The starting design is a minibinder that lays two helices against a largely helical surface of its target, ribosomal RNA large subunit methyltransferase H from a Gammaproteobacteria bacterium.

Target sequence: MHIRLIIVGDQGPIWVQTVFKSYIQRLPPQWGFKCKIIKGEKQTKNRNSKSIIDLEGKKILAEVKKTEEIIILDESGAEFTSLELSEKLNNWQLSGRNLCFIIGGPNGLSEACFKRANFCWSLSKLTLPHIFVRIIFIEQLYRIYTLNSGHPYHRN

Starting binder: QSDQEQARELRAILERQLRKAQRQLAAVEARMAASGGPSREERRERRSLRVTIRSLEELIRQVRELSQ

A model of the two together, with the target as the first chain:
Amino acid sequence: MHIRLIIVGDQGPIWVQTVFKSYIQRLPPQWGFKCKIIKGEKQTKNRNSKSIIDLEGKKILAEVKKTEEIIILDESGAEFTSLELSEKLNNWQLSGRNLCFIIGGPNGLSEACFKRANFCWSLSKLTLPHIFVRIIFIEQLYRIYTLNSGHPYHRN
Amino acid sequence: QSDQEQARELRAILERQLRKAQRQLAAVEARMAASGGPSREERRERRSLRVTIRSLEELIRQVRELSQ
């Protein structure tokens, strides 16, 4: 099982990049974790939010593979305990499918993205600032790895 | 918004989640004590909450250190 993340946005400030990278480096190598950042569309006088969302959606859908399990991170999705997520991760591993997680731009994701998605996951009922979503996601992904593996959560 | 302001905002979100997890752990431990012995489900829940608390504490520390 390989796992990748697609983010519509930018790299963020250096401290965000450092925290994010530190968790990526702690993930199991066999996941082959990769992150792709798709530059978001800029809002202009001649371009509304729906047009931006649709353009970003087309870019996302051009990146995903037909064989991937697609999980979008959106506040409208289902919330899960760490134990429930751990069980989902085990089931995905047993299926042998590769995973692709999606973080949309600040305005959200297109209807086409939701239609393609196999699953929607809400990290929090509270609206999270867009730049923090990647940090909360990657920490939770590492956390469920440690629960599944029996690995003690370490600073190493 | 400055890096320090963003880091404080993230820390506030994480600290709220930490306090929630700490309350949940205390509740599970109280139920386990009242029942006279832990079930398999209760032990899994307690372990998950302990991992969650340690994970949030580590992330909060990292954010604080890197953002000054």
């Amino acid at each position: 099982m390989h796992i990748r993340l697609i983010i519509v946005g930018d790299q963020g400030p250096i401290w965000v990049q450092t925290v994010f990278k530190s968790y990526i480096q702690r993930l199991p190598p066999q996941w082959g974790f990769k992150c792709k950042i798709i530059k978001g569309e800029k809002q202009t006088k001649n371009r509304n939010s729906k047009s931006i969302i649709d353009l970003e959606g087309k870019k996302i859908l051009a990146e995903v593979k037909k064989t991937e399990e697609i999980i979008i991170l959106d506040e409208s999705g289902a919330e899960f305990t760490s134990l429930e997520l751990s069980e989902k991760l085990n089931n995905w591993q047993l299926s042998g499918r590769n995973l692709c997680f999606i973080i949309g731009g600040p305005n959200g994701l297109s209807e086409a993205c939701f239609k393609r998605a196999n699953f929607c996951w809400s990290l929090s009922k509270l609206t999270l600032p867009h730049i923090f979503v990647r940090i909360i996601f990657i920490e939770q992904l590492y956390r469920i790895y440690t629960l599944n593996s029996g690995h003690p959560y370490h600073r190493n | 918004q400055s890096d320090q302001e963003q880091a404080r905002e993230l820390r506030a979100i994480l600290e709220r989640q930490l306090r929630k997890a700490q309350r949940q752990l205390a509740a599970v431990e109280a139920r386990m004590a009242a029942s006279g012995g832990p079930s398999r489900e209760e032990r899994r829940e307690r372990r998950s909450l302990r991992v969650t608390i340690r994970s949030l504490e580590e992330l909060i520390r990292q954010v604080r250190e890197l953002s000054q």

On the binder's first helix, L10 nestles among target W15, F132, I135 and I136. On the second, L59 rests against target Y23, I135 and E139, while S55 hydrogen-bonds to target E139 and E58 forms a salt bridge with target R26.

All structures here are computed, as is every verdict on whether binding rises, falls or holds; nothing is measured. Each round alters the working design, the best binder so far.

## Round 1

Problem: What does D3Y do to predicted binding?

Solution: The modelled interaction gets weaker. Binder D3 lies against target W15, whereas the tyrosine meets target P13. Binder E9 and I13 also lose target F132, and L10 loses target I135, suggesting that the ring unsettles the first helix. D3 stays.

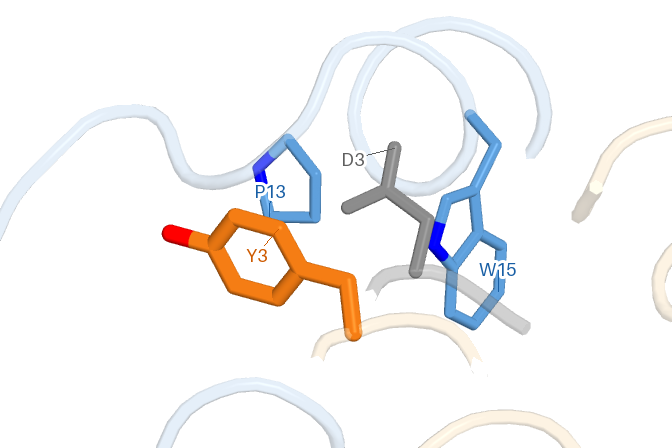
D3Y near target P13 and W15, with the old side chain gray, the new one orange and target residues blue. The close-ups each come from a single predicted structure, whose polar contacts are dashed; the discussion ignores those that don't recur across predictions.

## Round 2

Problem: How does L66M fare?

Solution: The modelled interaction is far weaker, and the binder can no longer be placed reliably. Binder L66 touches target T18. Branched leucine may fit there better than flexible methionine, but that contact hardly explains so large a loss. L66 is kept.

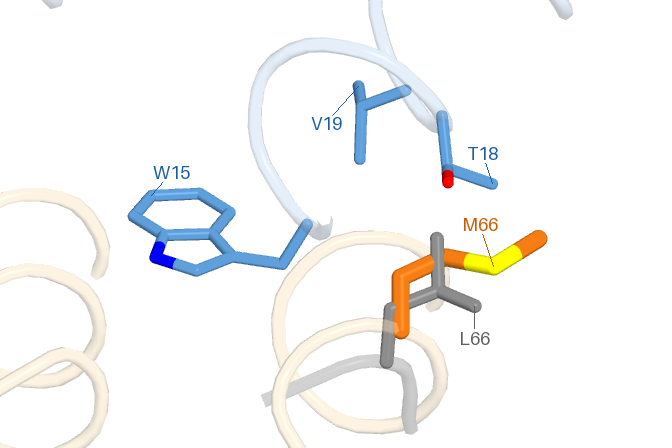
L66M beside target W15, T18 and V19.

## Round 3

Problem: What follows from S67Y?

Solution: It greatly weakens the modelled interaction. Binder S67 has no lasting contact with the target, and the variant's position is uncertain. The ring may need more room than exists, though the contacts cannot show this. Serine remains.

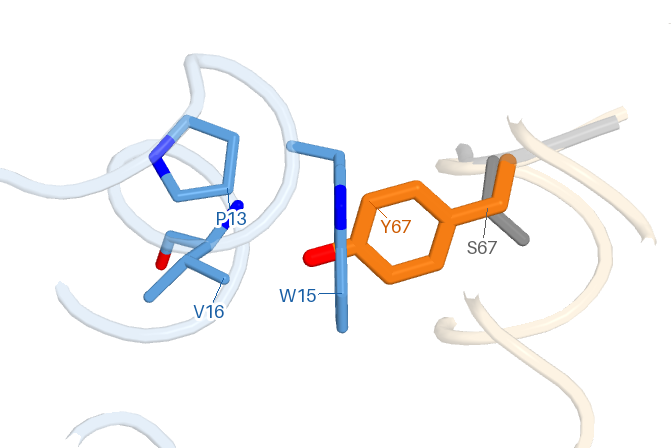
S67Y, overlaid on the earlier pose, near target P13, W15 and V16.

## Round 4

Problem: What happens with L10F, R47H and S55I together?

Solution: The modelled interaction gets much weaker, with no dependable placement. The substitutions enlarge binder L10 in its hydrophobic patch and replace both R47, which hydrogen-bonds to the backbone of target L147, and S55, which does so to target E139. Crowding or lost hydrogen bonds could be responsible. None is adopted.

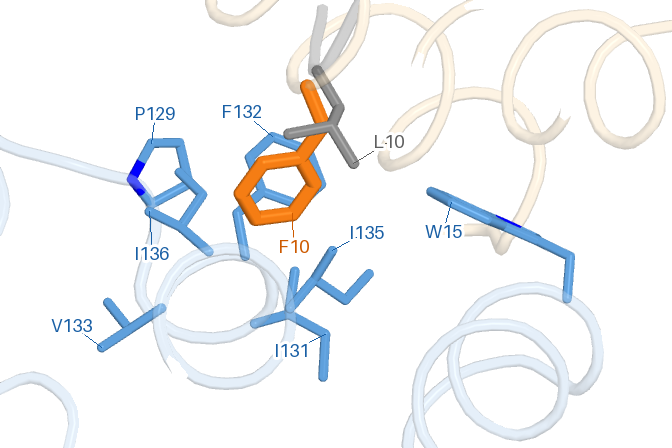
L10F, overlaid on the earlier pose, among target W15, F132, I135 and I136.

## Round 5

Problem: How do L10Y, L59A and R61M fare as a set?

Solution: A far weaker modelled interaction results, and the binding arrangement is unclear. Tyrosine brings bulk and a hydroxyl to binder L10's greasy site, while alanine removes most of the side chain with which L59 reaches target Y23 and I135. Binder R61 has no stable contact to lose. Either leucine change could be costly, and the set is dropped.

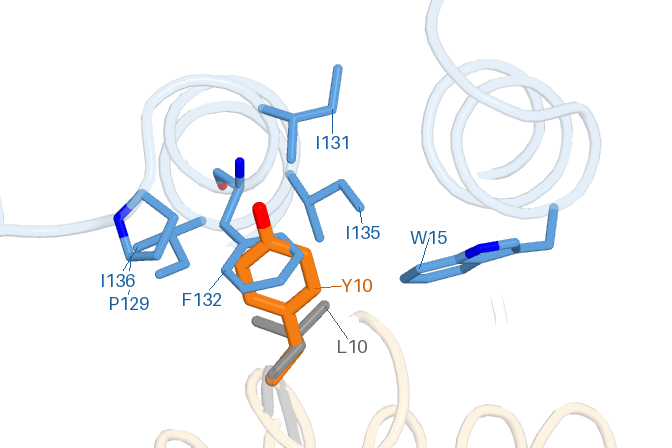
L10Y, overlaid on the earlier pose, among target W15, F132, I135 and I136.

## Round 6

Problem: What is the effect of T52W?

Solution: The modelled interaction weakens sharply, leaving no trustworthy structure of the complex. Binder T52 sits against target R143, in a space that probably cannot hold tryptophan's double ring. Threonine stays.

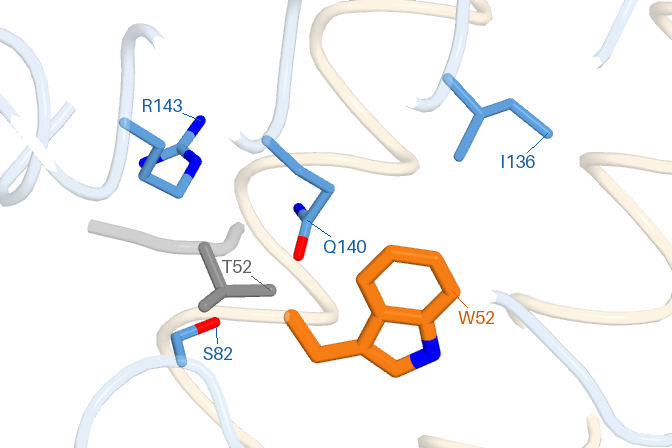
T52W near target S82, I136, Q140 and R143.

## Round 7

Problem: What does R47Y change?

Solution: The modelled interaction gets stronger. Binder R47's hydrogen bond to the backbone of target L147 gives way to a ring lying against that leucine, and binder R16 gains contact with target L126. An aromatic face plausibly covers this nonpolar spot better than a flexible, charged chain. R47Y joins the working design.

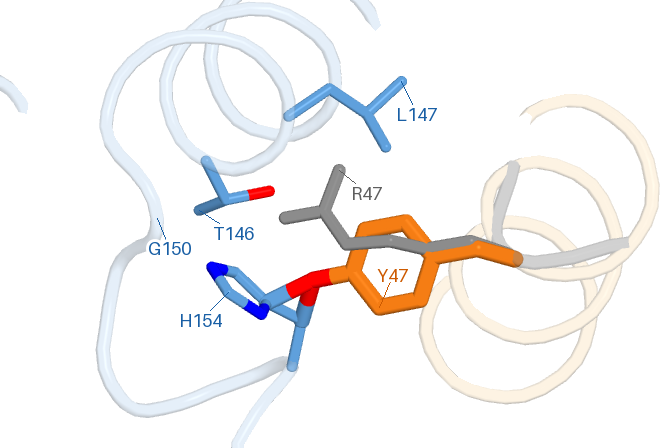
R47Y beside target T146, L147, G150 and H154.

## Round 8

Problem: How does predicted binding respond to R40E?

Solution: The modelled interaction holds about level. Neither side chain engages the target consistently, which may be why reversing the charge matters little. Binder S48 loses contact with target L147 at no evident cost. R40E is not retained.

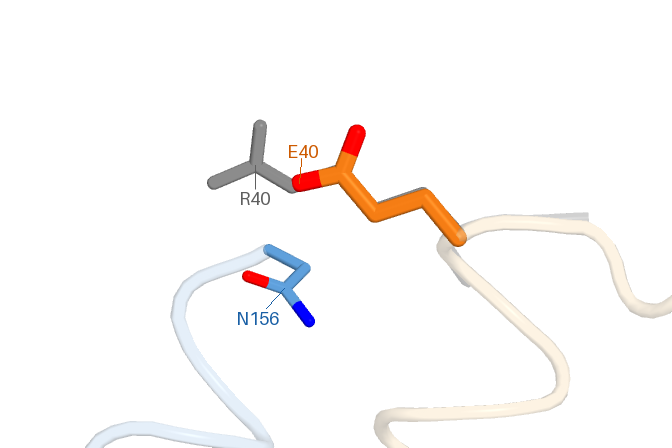
R40E near target N156.

## Round 9

Problem: What comes of pairing E45Q with E58R?

Solution: The pair makes the modelled interaction much weaker. Binder position 45 only grazes target L83 either way. At position 58, a glutamate brushing target Y23 and R26 becomes an arginine that reaches target Y153 but brings positive charge close to R26. Binder Q62 also loses its hydrogen bond to target Y23, and S48 leaves target L147. Repulsion is a likely contributor, though not tested alone. Both are discarded.

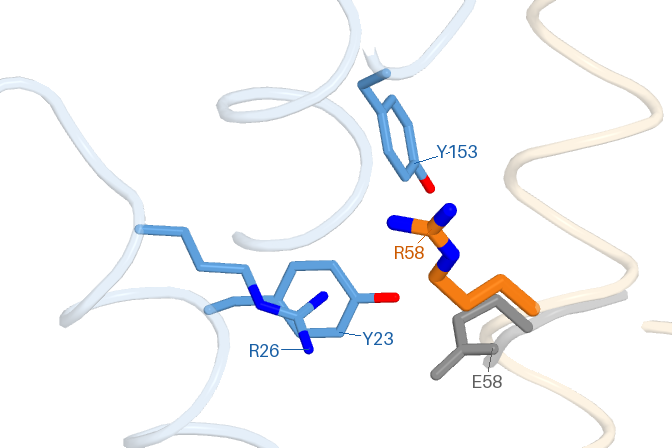
E58R with target Y23, R26 and Y153.

## Round 10

Problem: What do Q17M and Q62E do together?

Solution: They strengthen the modelled interaction. Binder Q17 only skims target S124 and I136, while methionine settles against target L126 and I136. Binder E62 trades glutamine's hydrogen bonds with target S22 and Y23 for a salt bridge to target R26. Nearby contacts shift too, with binder I13 moving from target L128 to P129. Both substitutions suit their surroundings chemically, so neither can take sole credit. Both carry forward.

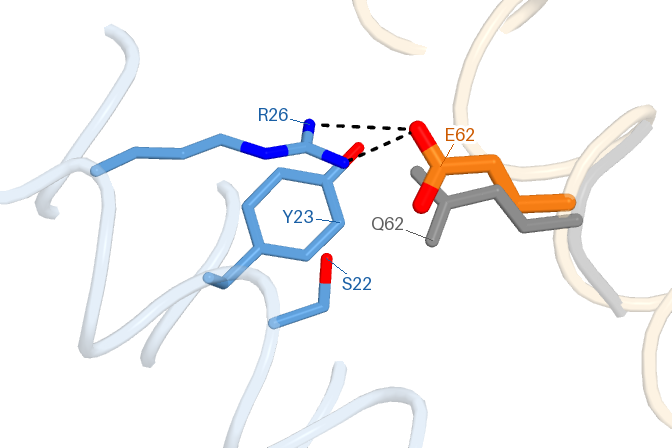
Q62E with target S22, Y23 and R26.

## Round 11

Problem: Where do R40Q, R44K and E58F lead?

Solution: The modelled interaction comes out weaker. Binder Q40 just reaches target Y153, and K44 brushes target L83 as R44 does. F58 lies against target R26 but lacks glutamate's complementary charge. That loss may matter, although the effects cannot be separated. The working design is unchanged.

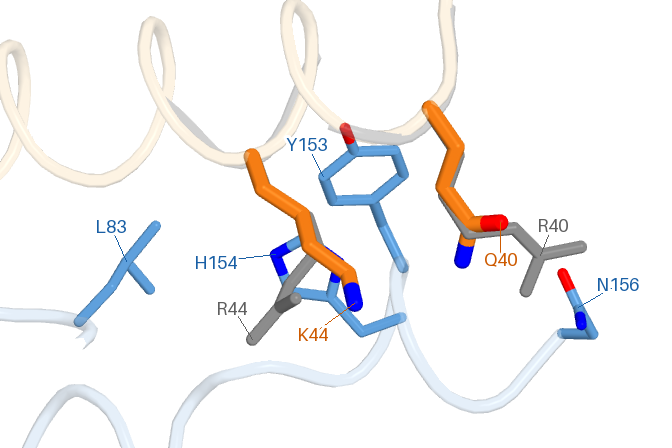
R44K and R40Q near target L83, Y153, H154 and N156.

## Round 12

Problem: What is the outcome of A7M, R40F and S48A?

Solution: This trio yields a stronger modelled interaction. Binder M7 offers target W15 a longer nonpolar side chain than alanine. A48 keeps serine's contact with target L83 and adds L147, while F40 finds no regular partner. Binder Q6 gains a hydrogen bond to target W15 and E58 a salt bridge to target R26, although V51 loses target L147 and L66 loses target V19. Better hydrophobic fit is a plausible cause, and all three enter the working design.

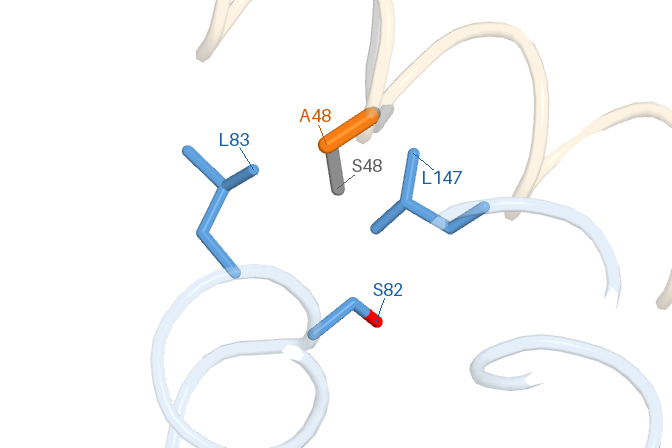
S48A beside target S82, L83 and L147.

## Round 13

Problem: How does F40Y compare?

Solution: The modelled interaction is essentially unchanged. Binder F40 has no consistent target contact and tyrosine only grazes target H151, so the hydroxyl seems to add little. F40 remains.

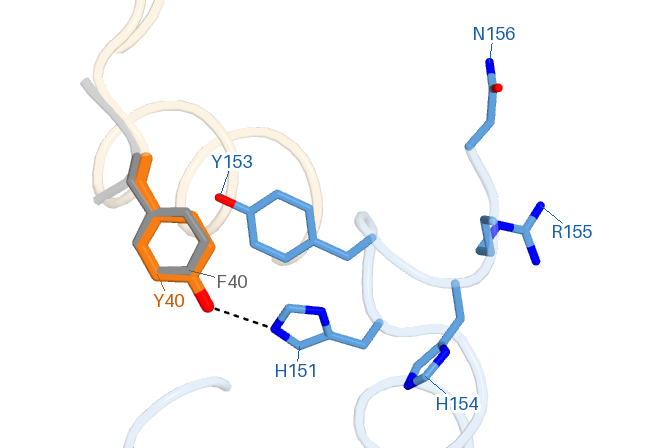
F40Y near target H151, Y153 and H154.

## Round 14

Problem: What results from F40E with R44K?

Solution: Little changes in the modelled interaction. Binder position 40 still has no firm partner, and K44 leans on target L83 as arginine does, presumably through the hydrocarbon stretch both share. Neither is taken up.

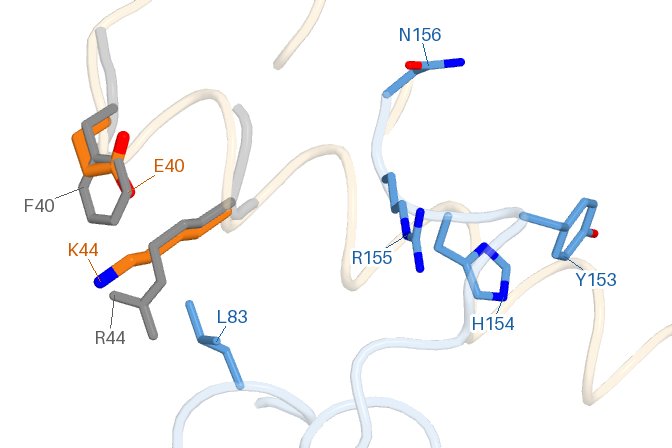
R44K and F40E near target L83, Y153 and H154.

## Round 15

Problem: How do L10W, R16K and E62L play out?

Solution: The modelled interaction loses strength. Binder W10 keeps target W15, F132 and I135 but misses I136, and K16 has only a faint hold on target L126, which R16 lies against. L62 gives up the salt bridge with target R26 to touch target V19. Binder L14 gains target F132, but Q6 loses both W15 and F132, hinting that the large ring displaces the helix. Any of the three could contribute, and none is kept.

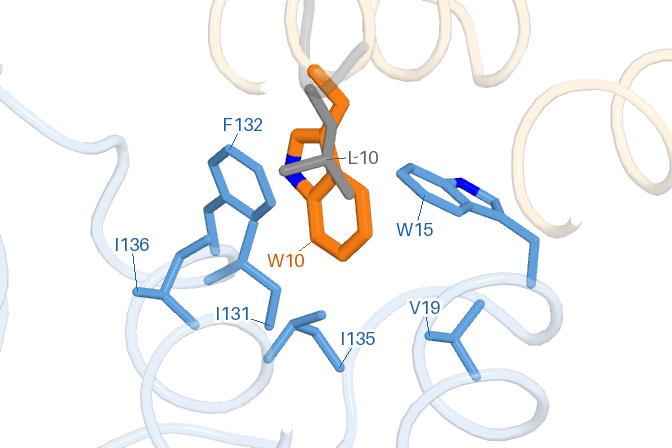
L10W among target W15, V19, F132, I135 and I136.

## Round 16

Problem: What do F40D, E41Y and L59F bring?

Solution: The modelled interaction stays roughly as strong. Binder D40 remains unengaged, while Y41 newly meets target L83. F59 keeps leucine's contacts with target Y23, I135 and E139 and adds V19 and I136. Binder E62 gains a hydrogen bond to target Y23, but L66 leaves target T18. The extra contacts bring no clear benefit, so the working design stands.

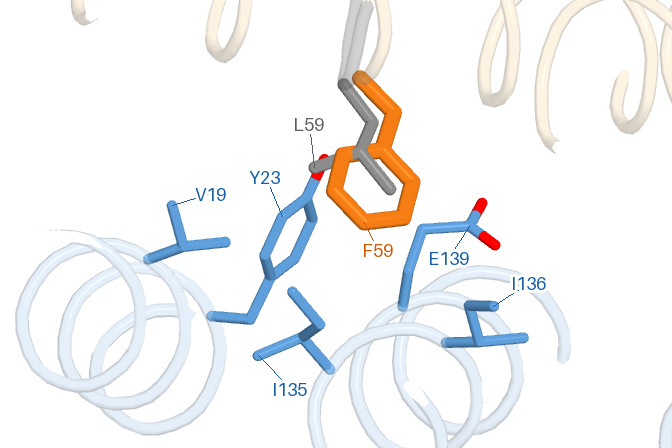
L59F among target V19, Y23, I135, I136 and E139.

## What this target wants

The best design overall comes from round 12 and carries A7M, Q17M, R40F, R47Y, S48A and Q62E. Its modelled interaction is far stronger than the starting design's, and its interface is predicted with confidence.

Final binder: QSDQEQMRELRAILERMLRKAQRQLAAVEARMAASGGPSFEERRERYALRVTIRSLEELIREVRELSQ

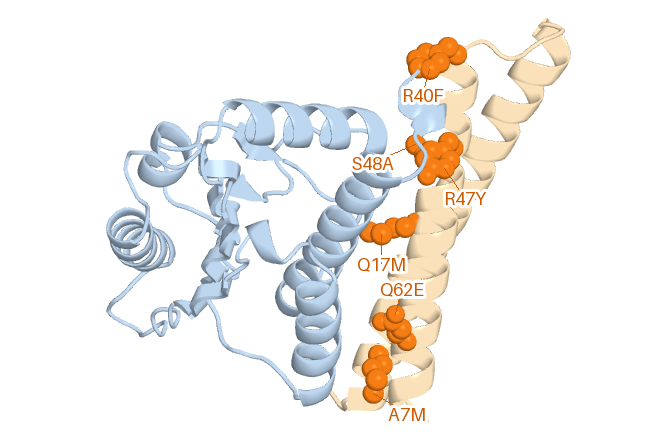
The final complex, with the target pale blue, the binder pale orange and side chains that differ from the start as orange spheres.

On the binder's first helix, the predictions favor nonpolar side chains: M7 against target W15, L10 among target W15, F132, I135 and I136, I13 on target P129 and F132, and M17 on target L126 and I136.

On the second helix, they favor Y47 against target L147 and H154, the small A48 between target L83 and L147, and compact, polar T52 and S55 hydrogen-bonding to target S82 and E139, respectively. Binder position 59 appears to need a sizeable hydrophobe, leucine or perhaps phenylalanine, and L66 suits the spot beside target T18. Glutamates at 58 and 62 complement target R26. Binder position 40 accepts varied chemistry, and 44 takes arginine or lysine.

The predictions argue against tyrosine at binder positions 3 and 67, tryptophan at 52 and methionine at 66. Aromatic rings at 10 and removal of either acid facing target R26 also look unfavorable, though these were tried only alongside other substitutions.